Biochemist: The target is the regulatory protein GemA from Zhongshania: MANKPTRDRRGTELAKIHMGANRLGLDTKDKDPDSPYRSMLWAVGRVRSARDLDASGRAAVLDHMKRLGFESTRYRPKPSKATAAQIGKVRAQLYDAGRDEAYGDALAKRICKVEKLVWCKPDQLNRIVAALWYFQERKKGKES

The starting design is a 63-residue minibinder: SPSLLERLEEIYRRGGPNAAEEAVRVLRRLAPSEKQVARVRVILEYPPSSERAARRFLRRALQ

Predicted structure:
């Protein structure tokens, strides 16, 4: 059977949509119609799944995602960014220490002069993680 | 003063053609990540059908 031509544009475009969504932090696995990814698919292409987009719909989604990526990077200094993963790590560390979000906010204010933990930049979050680690290690050492 | 989440929820409730841009402008003053900006913009350009859903996704967007 002869190979399909390099005109498998649909498959290439779907892969680009998936990669673009992941890069933008849009959860493609959340099936909730109100999720940001699904809301975008409905508004742009009147579909519930990217697989149901026609060629013009795929082009429209890709174009929209390019604009989202361009606009989101204009504000950011190179190369730092705050991410859900970094905030999640700090929250896990706080919960392991028996502390709540308010304690994290106090650390952000004291160490970084930022009112809320969730407003911290990546380098600020790293400093908070390092401080929590240092206090925990010194506490272990004293108990021995 | 209202939290960032409360400010974004207020923008959602008010709605209108500039809601996404207004939300991003508020968010940009706080050094957001690329992903946070994209998530918030999509939520306000294609708003959820209920306030409960909007709060949930806006909260996730700020993580």
């Amino acid at each position: 059977m002869a190979n399909k031509p390099t005109r498998d544009r649909r498959g290439t475009e779907l892969a680009k949509i998936h990669m673009g969504a992941n890069r933008l932090g849009l959860d493609t696995k959340d099936k909730d119609p109100d999720s940001p990814y699904r809301s975008m698919l409905w508004a742009v292409g009147r579909v519930r799944s990217a697989r149901d987009l026609d060629a013009s719909g795929r082009a429209a989604v890709l174009d929209h995602m390019k604009r989202l990526g361009f606009e989101s990077t204009r504000y950011r200094p190179k190369p730092s960014k705050a991410t859900a993963a970094q905030i999640g790590k700090v929250r896990a560390q706080l919960y392991d220490a028996g502390r709540d979000e308010a304690y994290g906010d106090a650390l952000a204010k004291r160490i970084c002069k930022v009112e809320k933990l969730v407003w911290c930049k990546p380098d600020q979050l790293n400093r908070i993680v390092a401080a929590l680690w240092y206090f925990q290690e010194r506490k272990k050492g004293k108990e021995s | 003063s209202p939290s960032l989440l409360e400010r974004l929820e207020e923008i959602y409730r008010r709605g209108g053609p500039n809601a996404a841009e207004e939300a991003v402008r508020v968010l940009r003053r706080l050094a957001p990540s690329e992903k946070q900006v994209a998530r918030v913009r999509v939520i306000l350009e294609y708003p959820p059908s209920s306030e409960r859903a909007a709060r949930r996704f806006l909260r996730r967007a700020l993580q």

Where does it sit?

Structural biologist: All structures and binding outcomes here are computed, not measured. The binder's helix 3 lies against target Leu24, Gly25, Pro36 and Leu68. In the following loop, binder Tyr46 reaches target His64, while helix 4 faces an acidic target loop carrying Asp30, Asp32 and Asp34.

Biochemist: Each step edits the current lead, the best binder so far. Where does Arg29 to Val with Pro32 to Ala stand against the start?

Structural biologist: Behind it, by prediction. Binder Arg29, in helix 2, has no lasting target contact, and loop residue Pro32 only grazes target Arg76. The variant cannot be placed reliably, and those contacts don't explain why.

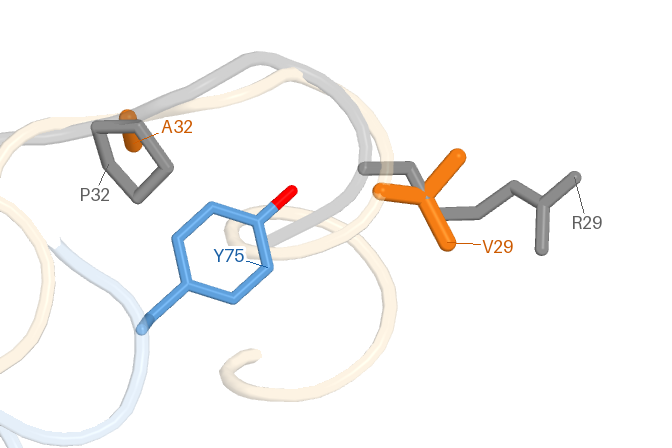
Arg29 to Val and Pro32 to Ala on the earlier pose with target Tyr75, showing old side chains in gray, new ones in orange and target residues in blue. These views use one predicted model apiece and draw its polar contacts as dashes; the text counts only contacts that most of the models share.

Biochemist: Is Leu30 to Ala with Phe57 to Ala better, worse or a tie?

Structural biologist: Predicted worse. Binder Leu30 makes no regular contact, but Phe57, in helix 4, rests on target Asp32, Asp34, Ser35 and Pro36. Losing that ring may be why no clear binding mode emerges, though Leu30 could matter for folding.

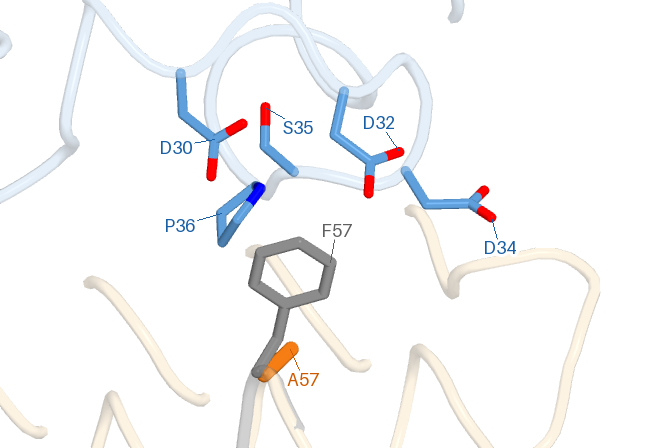
Phe57 to Ala on the earlier pose, with target Asp32, Asp34, Ser35 and Pro36.

Biochemist: With Ala31 to Ile, Gln36 to Lys and Arg41 to Thr, would binding strengthen?

Structural biologist: No, it is expected to weaken. Of these binder residues, only Arg41 engages the target, lying against Leu68 and forming a salt bridge with Glu71. Short, neutral threonine cannot replace that bridge, but the variant's placement is uncertain and the other edits may contribute.

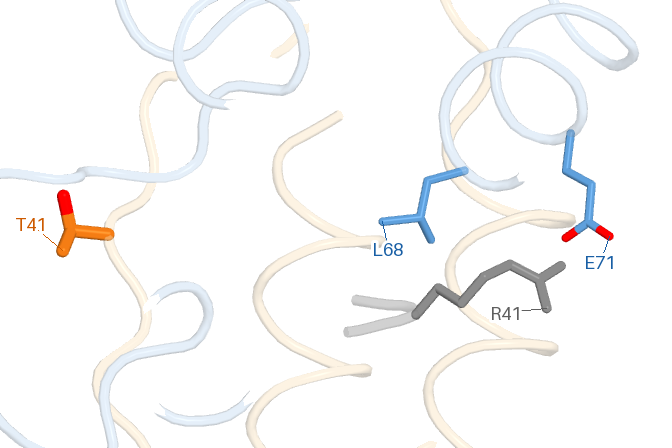
Arg41 to Thr on the earlier pose, with target Leu68 and Glu71.

Biochemist: Is Phe57 to Tyr an upgrade or a downgrade?

Structural biologist: A predicted upgrade, and it becomes the current lead. The binder shifts, keeping the ring against target Asp34, Ser35 and Pro36 while gaining a hydrogen bond to Asp30. Tyrosine probably suits this acidic loop because it adds a donor without giving up the aromatic surface.

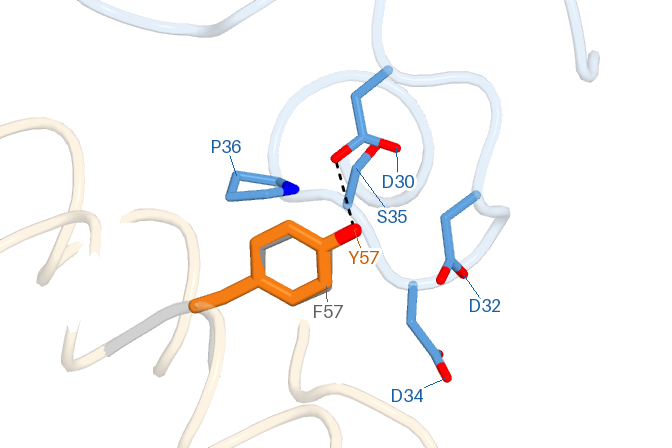
Phe57 to Tyr on the new pose, with target Asp30, Asp34, Ser35 and Pro36.

Biochemist: Rank Ala38 to Glu with Pro48 to His against the current lead.

Structural biologist: The lead is predicted to bind far more strongly. Binder Ala38 sits on target Leu24, and binder Pro48 on target Asp34. The variant finds no convincing placement. A charge against leucine could be costly, as could losing proline's rigidity.

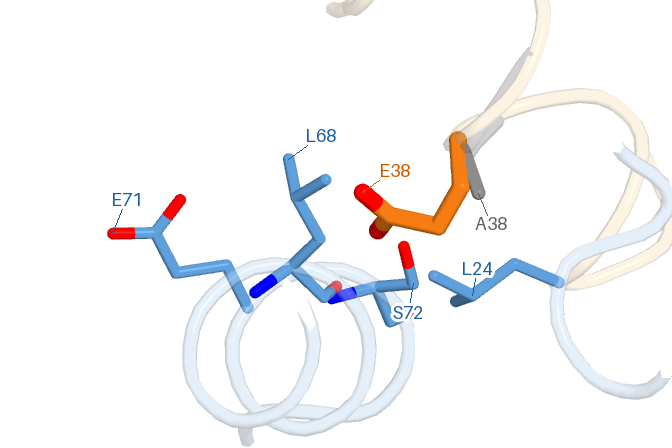
Ala38 to Glu on the earlier pose, with target Leu24, Leu68, Glu71 and Ser72.

Biochemist: Would Arg28 to Glu with Arg39 to Ile outcompete the current lead?

Structural biologist: Plausibly yes, by prediction, so both edits carry forward. Binder position 28 gives up hydrogen bonds to the backbone of target Glu71 and Ser72, while Ile39 covers target Gly25 as arginine does. The pose shifts: binder Ala38 gains a backbone hydrogen bond to target Ser72, and binder Val42 leaves target Leu26. Neither edit can be credited alone.

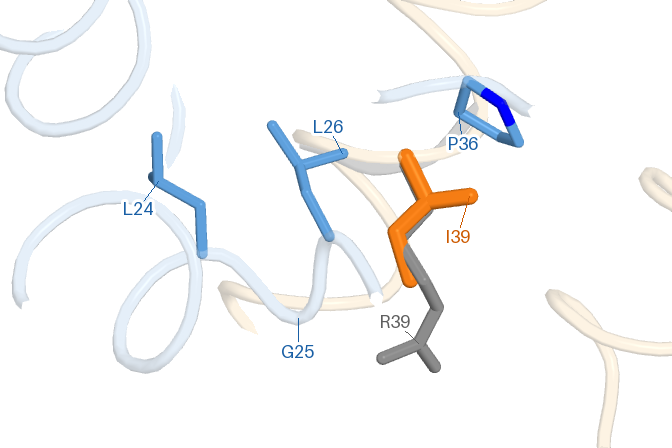
Arg39 to Ile on the new pose, with target Leu24, Gly25 and Leu26.

Biochemist: Where does a variant with Arg7 to Glu, Val42 to Ala and Pro48 to Ser stand?

Structural biologist: Behind the current lead in modelled binding. Binder Val42 nestles against target Pro36 and Leu68, which alanine hardly reaches. Ser48 still meets target Asp34, but its neighbour Ser49 loses its hydrogen bonds there, and binder position 7 loses its bond to target Tyr95. Any of these losses could matter.

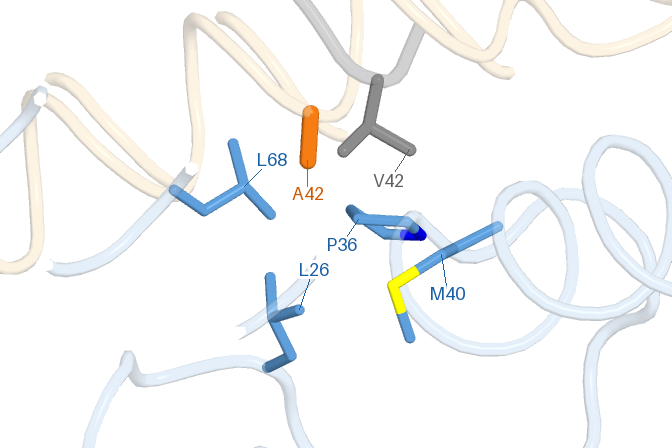
Val42 to Ala, with target Leu26, Pro36, Met40 and Leu68.

Biochemist: Better, worse or tie for Arg7 to Gln, Glu34 to Lys and Arg41 to Tyr?

Structural biologist: Worse, as computed. Binder Glu34 pairs with target Arg23 and Arg76, whereas lysine finds no stable partner. Binder Tyr41 keeps target Leu68 but lacks the bridge to Glu71. Broken charge pairing is a likely cause, though the binder also moves and loses hydrogen bonds to target Tyr95 and Ser72.

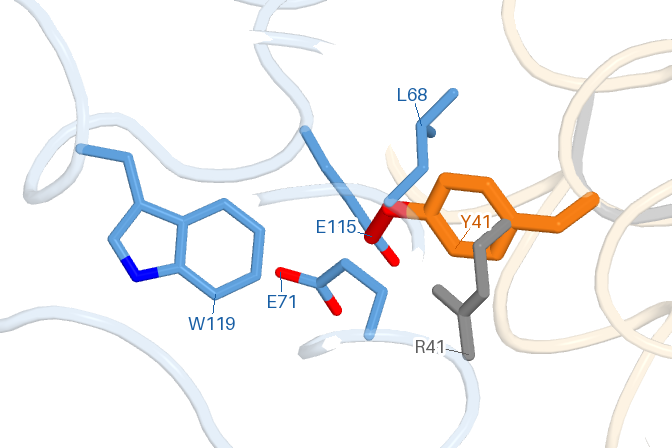
Arg41 to Tyr on the new pose, with target Leu68 and Glu71.

Biochemist: Would Ile39 to Ala with Gln63 to Phe strengthen binding?

Structural biologist: No, predicted binding weakens. Binder Ala39 only brushes target Gly25, where isoleucine sits snugly. The binder's terminal Phe63 gains contacts with target Lys89, Ala92 and Gln93, and helix 3 picks up packing elsewhere, but these apparently don't compensate.

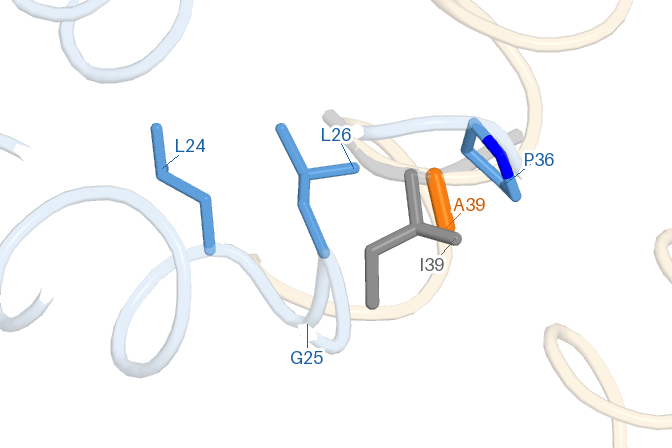
Ile39 to Ala, with target Leu24, Gly25 and Leu26.

Biochemist: Upgrade or downgrade: Lys35 to Arg, Pro48 to Gly and Tyr57 to Ala?

Structural biologist: A large predicted downgrade. In the lead, binder Lys35 lies along target Leu24 and Gly25, while binder Pro48 and Tyr57 hold the acidic loop. The variant has no dependable pose. Removing the ring and loosening the binder's loop with glycine could both hurt.

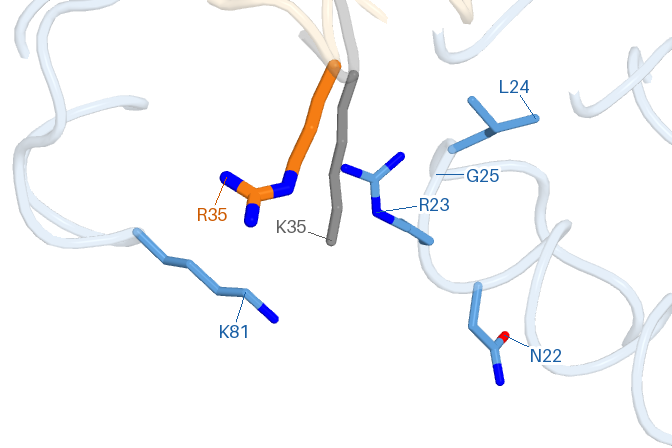
Lys35 to Arg on the earlier pose, with target Arg23, Leu24 and Gly25.

Biochemist: Which binds more strongly, Arg29 to Gln or the current lead?

Structural biologist: Neither; they are predicted to be about equivalent, so Arg29 stays. Neither side chain consistently touches the target, which probably explains the tolerance.

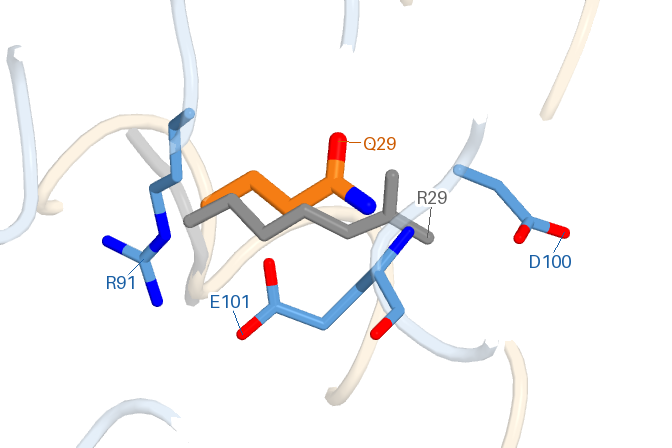
Arg29 to Gln on the new pose, with target Arg91, Asp100 and Glu101.

Biochemist: Would Glu34 to Met with Tyr57 to Ala outcompete the current lead?

Structural biologist: No, it is expected to lose heavily. Binder Met34 still lies against target Arg23, Ser72 and Thr73 but cannot form salt bridges. Binder Ala57 retains only target Pro36, losing the hydrogen bond to Asp30. The remaining packing seems a poor substitute.

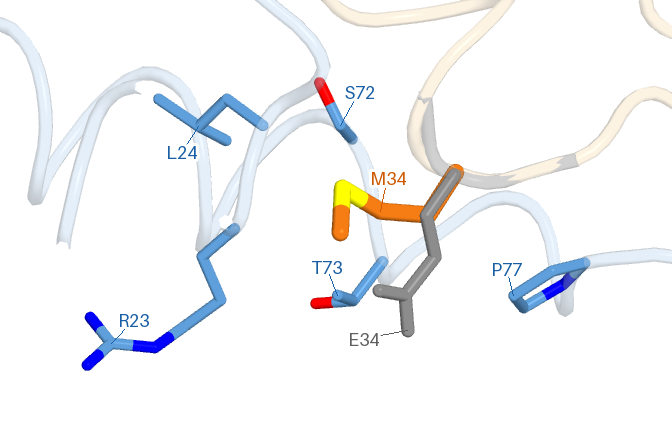
Glu34 to Met on the new pose, with target Arg23, Leu24, Ser72 and Thr73.

Biochemist: Where do Arg7 to Phe, Pro48 to Asp and Ser49 to Gln leave the binder?

Structural biologist: Far behind the current lead, by prediction. Binder Gln49 lacks serine's hydrogen bonds to target Asp34, and binder Asp48 scarcely meets that residue, perhaps because like charges repel. The binder also shifts and loses contacts with target Tyr95, Ser72, Gly25 and Pro36, so the damage may be spread out.

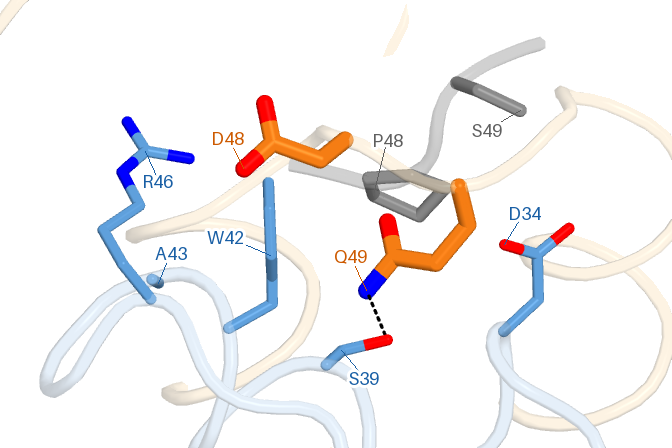
Ser49 to Gln and Pro48 to Asp, with target Asp34, Trp42 and Arg46.

Biochemist: How would you tag Tyr57 to Phe: better, worse or tie?

Structural biologist: Far worse in predicted binding. Only the hydroxyl is removed, yet the binder no longer settles into a trustworthy pose. That suggests the hydrogen bond to target Asp30 helps anchor it.

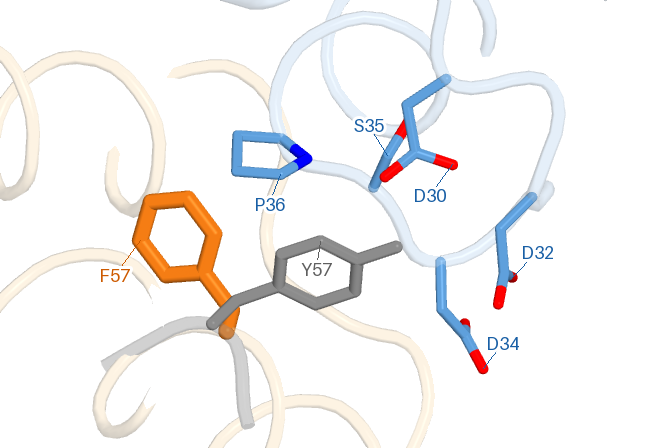
Tyr57 to Phe on the earlier pose, with target Asp30, Asp34, Ser35 and Pro36.

Biochemist: If the binder carried Val26 to Ala, would binding get stronger?

Structural biologist: No, it is expected to stay about the same, and Val26 remains. This helix 2 residue only skims target Tyr95, so losing that touch seems to cost little.

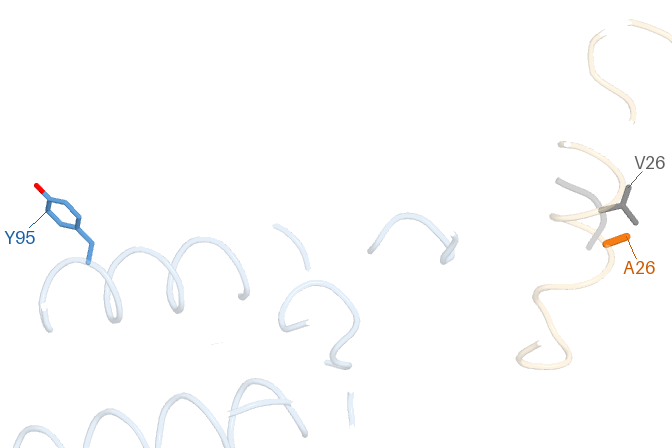
Val26 to Ala, with target Tyr95.

Biochemist: Is Ile39 to Tyr an upgrade or a downgrade?

Structural biologist: A computed downgrade. The ring lies on target Leu26 and Pro36 instead of Gly25. Glycine leaves its backbone exposed, and isoleucine may cover it better than bulky tyrosine or small alanine, though the alanine step includes another edit.

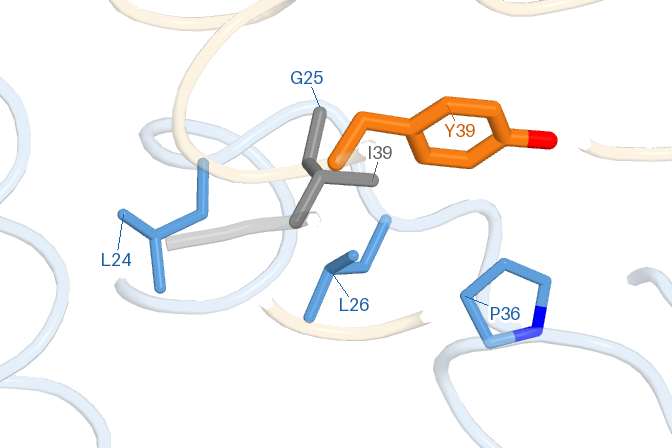
Ile39 to Tyr, with target Gly25, Leu26 and Pro36.

Biochemist: Rank Val37 to Thr, Ile43 to Val and Ala53 to Lys together against the current lead.

Structural biologist: The variant appears stronger in the prediction and takes over as lead. Binder Lys53, in helix 4, forms salt bridges with target Asp32 and Asp34, where alanine simply rests on Asp34. Binder Thr37 keeps target Ser72, and binder Val43 eases away from target Pro36. The charge pairing is an attractive explanation, but no variant isolates it.

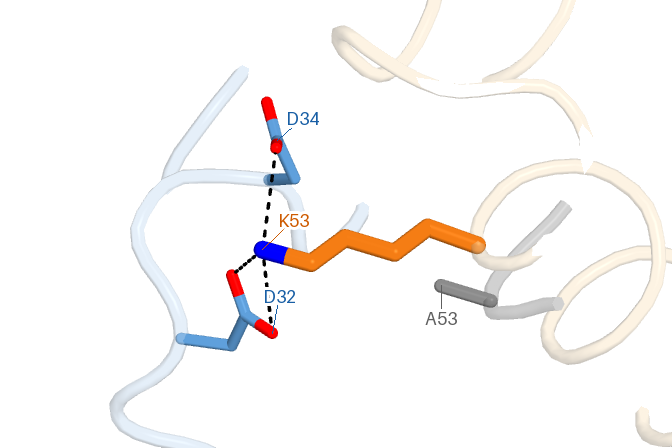
Ala53 to Lys, with target Asp32 and Asp34.

Biochemist: Would Lys35 to Ala outcompete that lead?

Structural biologist: No, the prediction is that it loses. Binder Lys35 stretches across target Arg23, Leu24 and Gly25, while alanine reaches only Leu24. With no salt bridge involved, lysine's value probably lies in its long aliphatic stem.

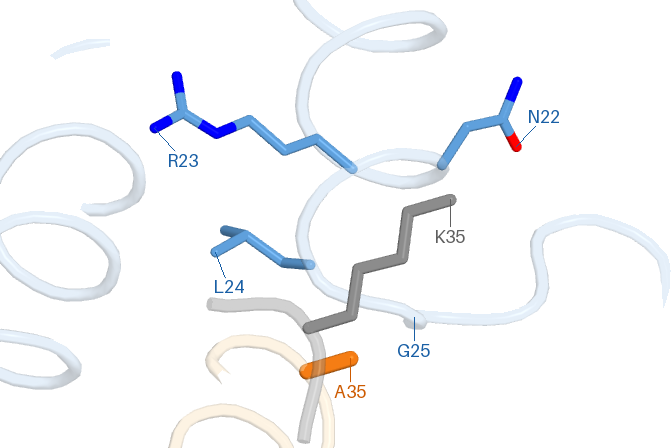
Lys35 to Ala, with target Arg23, Leu24 and Gly25.

Biochemist: Where does Ala38 to Leu with Arg41 to Glu stand?

Structural biologist: Far behind the current lead in expected binding. No reliable complex emerges, so the reasons are inferred: leucine may crowd the spot where binder Ala38 meets target Leu24, and binder Glu41 would put an acid opposite target Glu71 in place of a salt bridge.

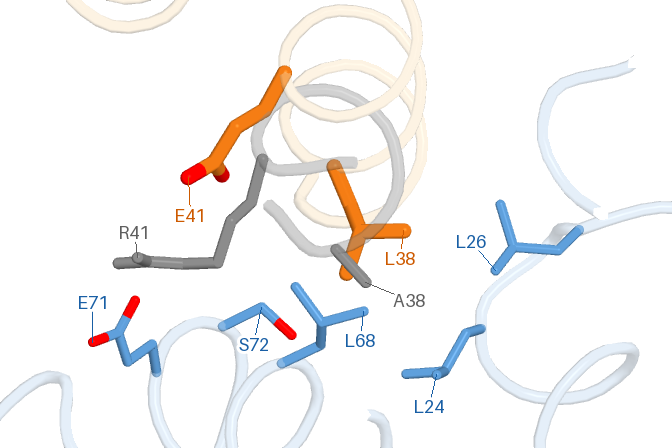
Ala38 to Leu and Arg41 to Glu on the earlier pose, with target Leu24, Leu68 and Glu71.

Biochemist: Which design is best overall?

Structural biologist: The one carrying Arg28 to Glu, Val37 to Thr, Arg39 to Ile, Ile43 to Val, Ala53 to Lys and Phe57 to Tyr. It is predicted to bind far better than the start, with a confidently modelled interface. Its sequence is: SPSLLERLEEIYRRGGPNAAEEAVRVLERLAPSEKQTAIVRVVLEYPPSSERKARRYLRRALQ

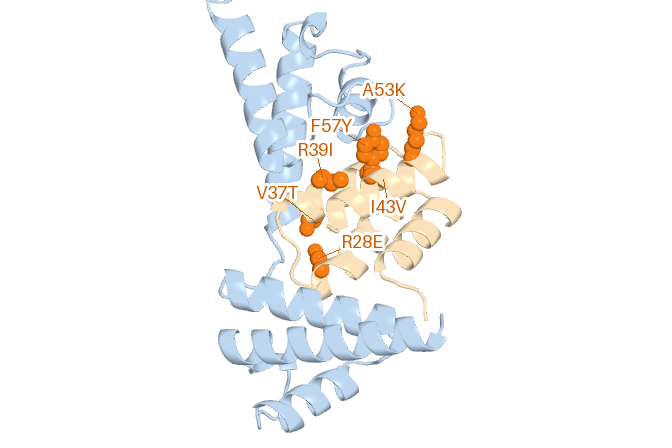
The final complex, with the target pale blue, the binder pale orange and side chains that differ from the start as orange spheres.

Biochemist: What does this target want from a binder?

Structural biologist: At the target's acidic loop, the predictions favor hydrogen-bond donors and positive charges. Binder Tyr57, bonding to target Asp30, has the clearest support. Binder Ser49, Lys53, Arg56 and Arg60 also engage the aspartates, with Pro48 packed alongside.

Along the binder's helix 3, they favor a nonpolar middle of small Ala38 and branched Ile39 and Val42, plus a long side chain at 35. Binder Glu34 and Arg41 supply complementary charges for target Arg23 and Glu71. Binder Tyr46 lies against target Ser39, Met40 and Ala43 and hydrogen-bonds to His64, though it is never edited, and neither are binder Arg56 and Arg60.

Single edits argue against removing the hydroxyl at binder position 57, shortening 35 to alanine or putting tyrosine at 39. Less certainly, because the edits come in groups, the predictions disfavor reversing the charges at 34 and 41, enlarging 38, shrinking 42 and replacing Pro48 or Ser49.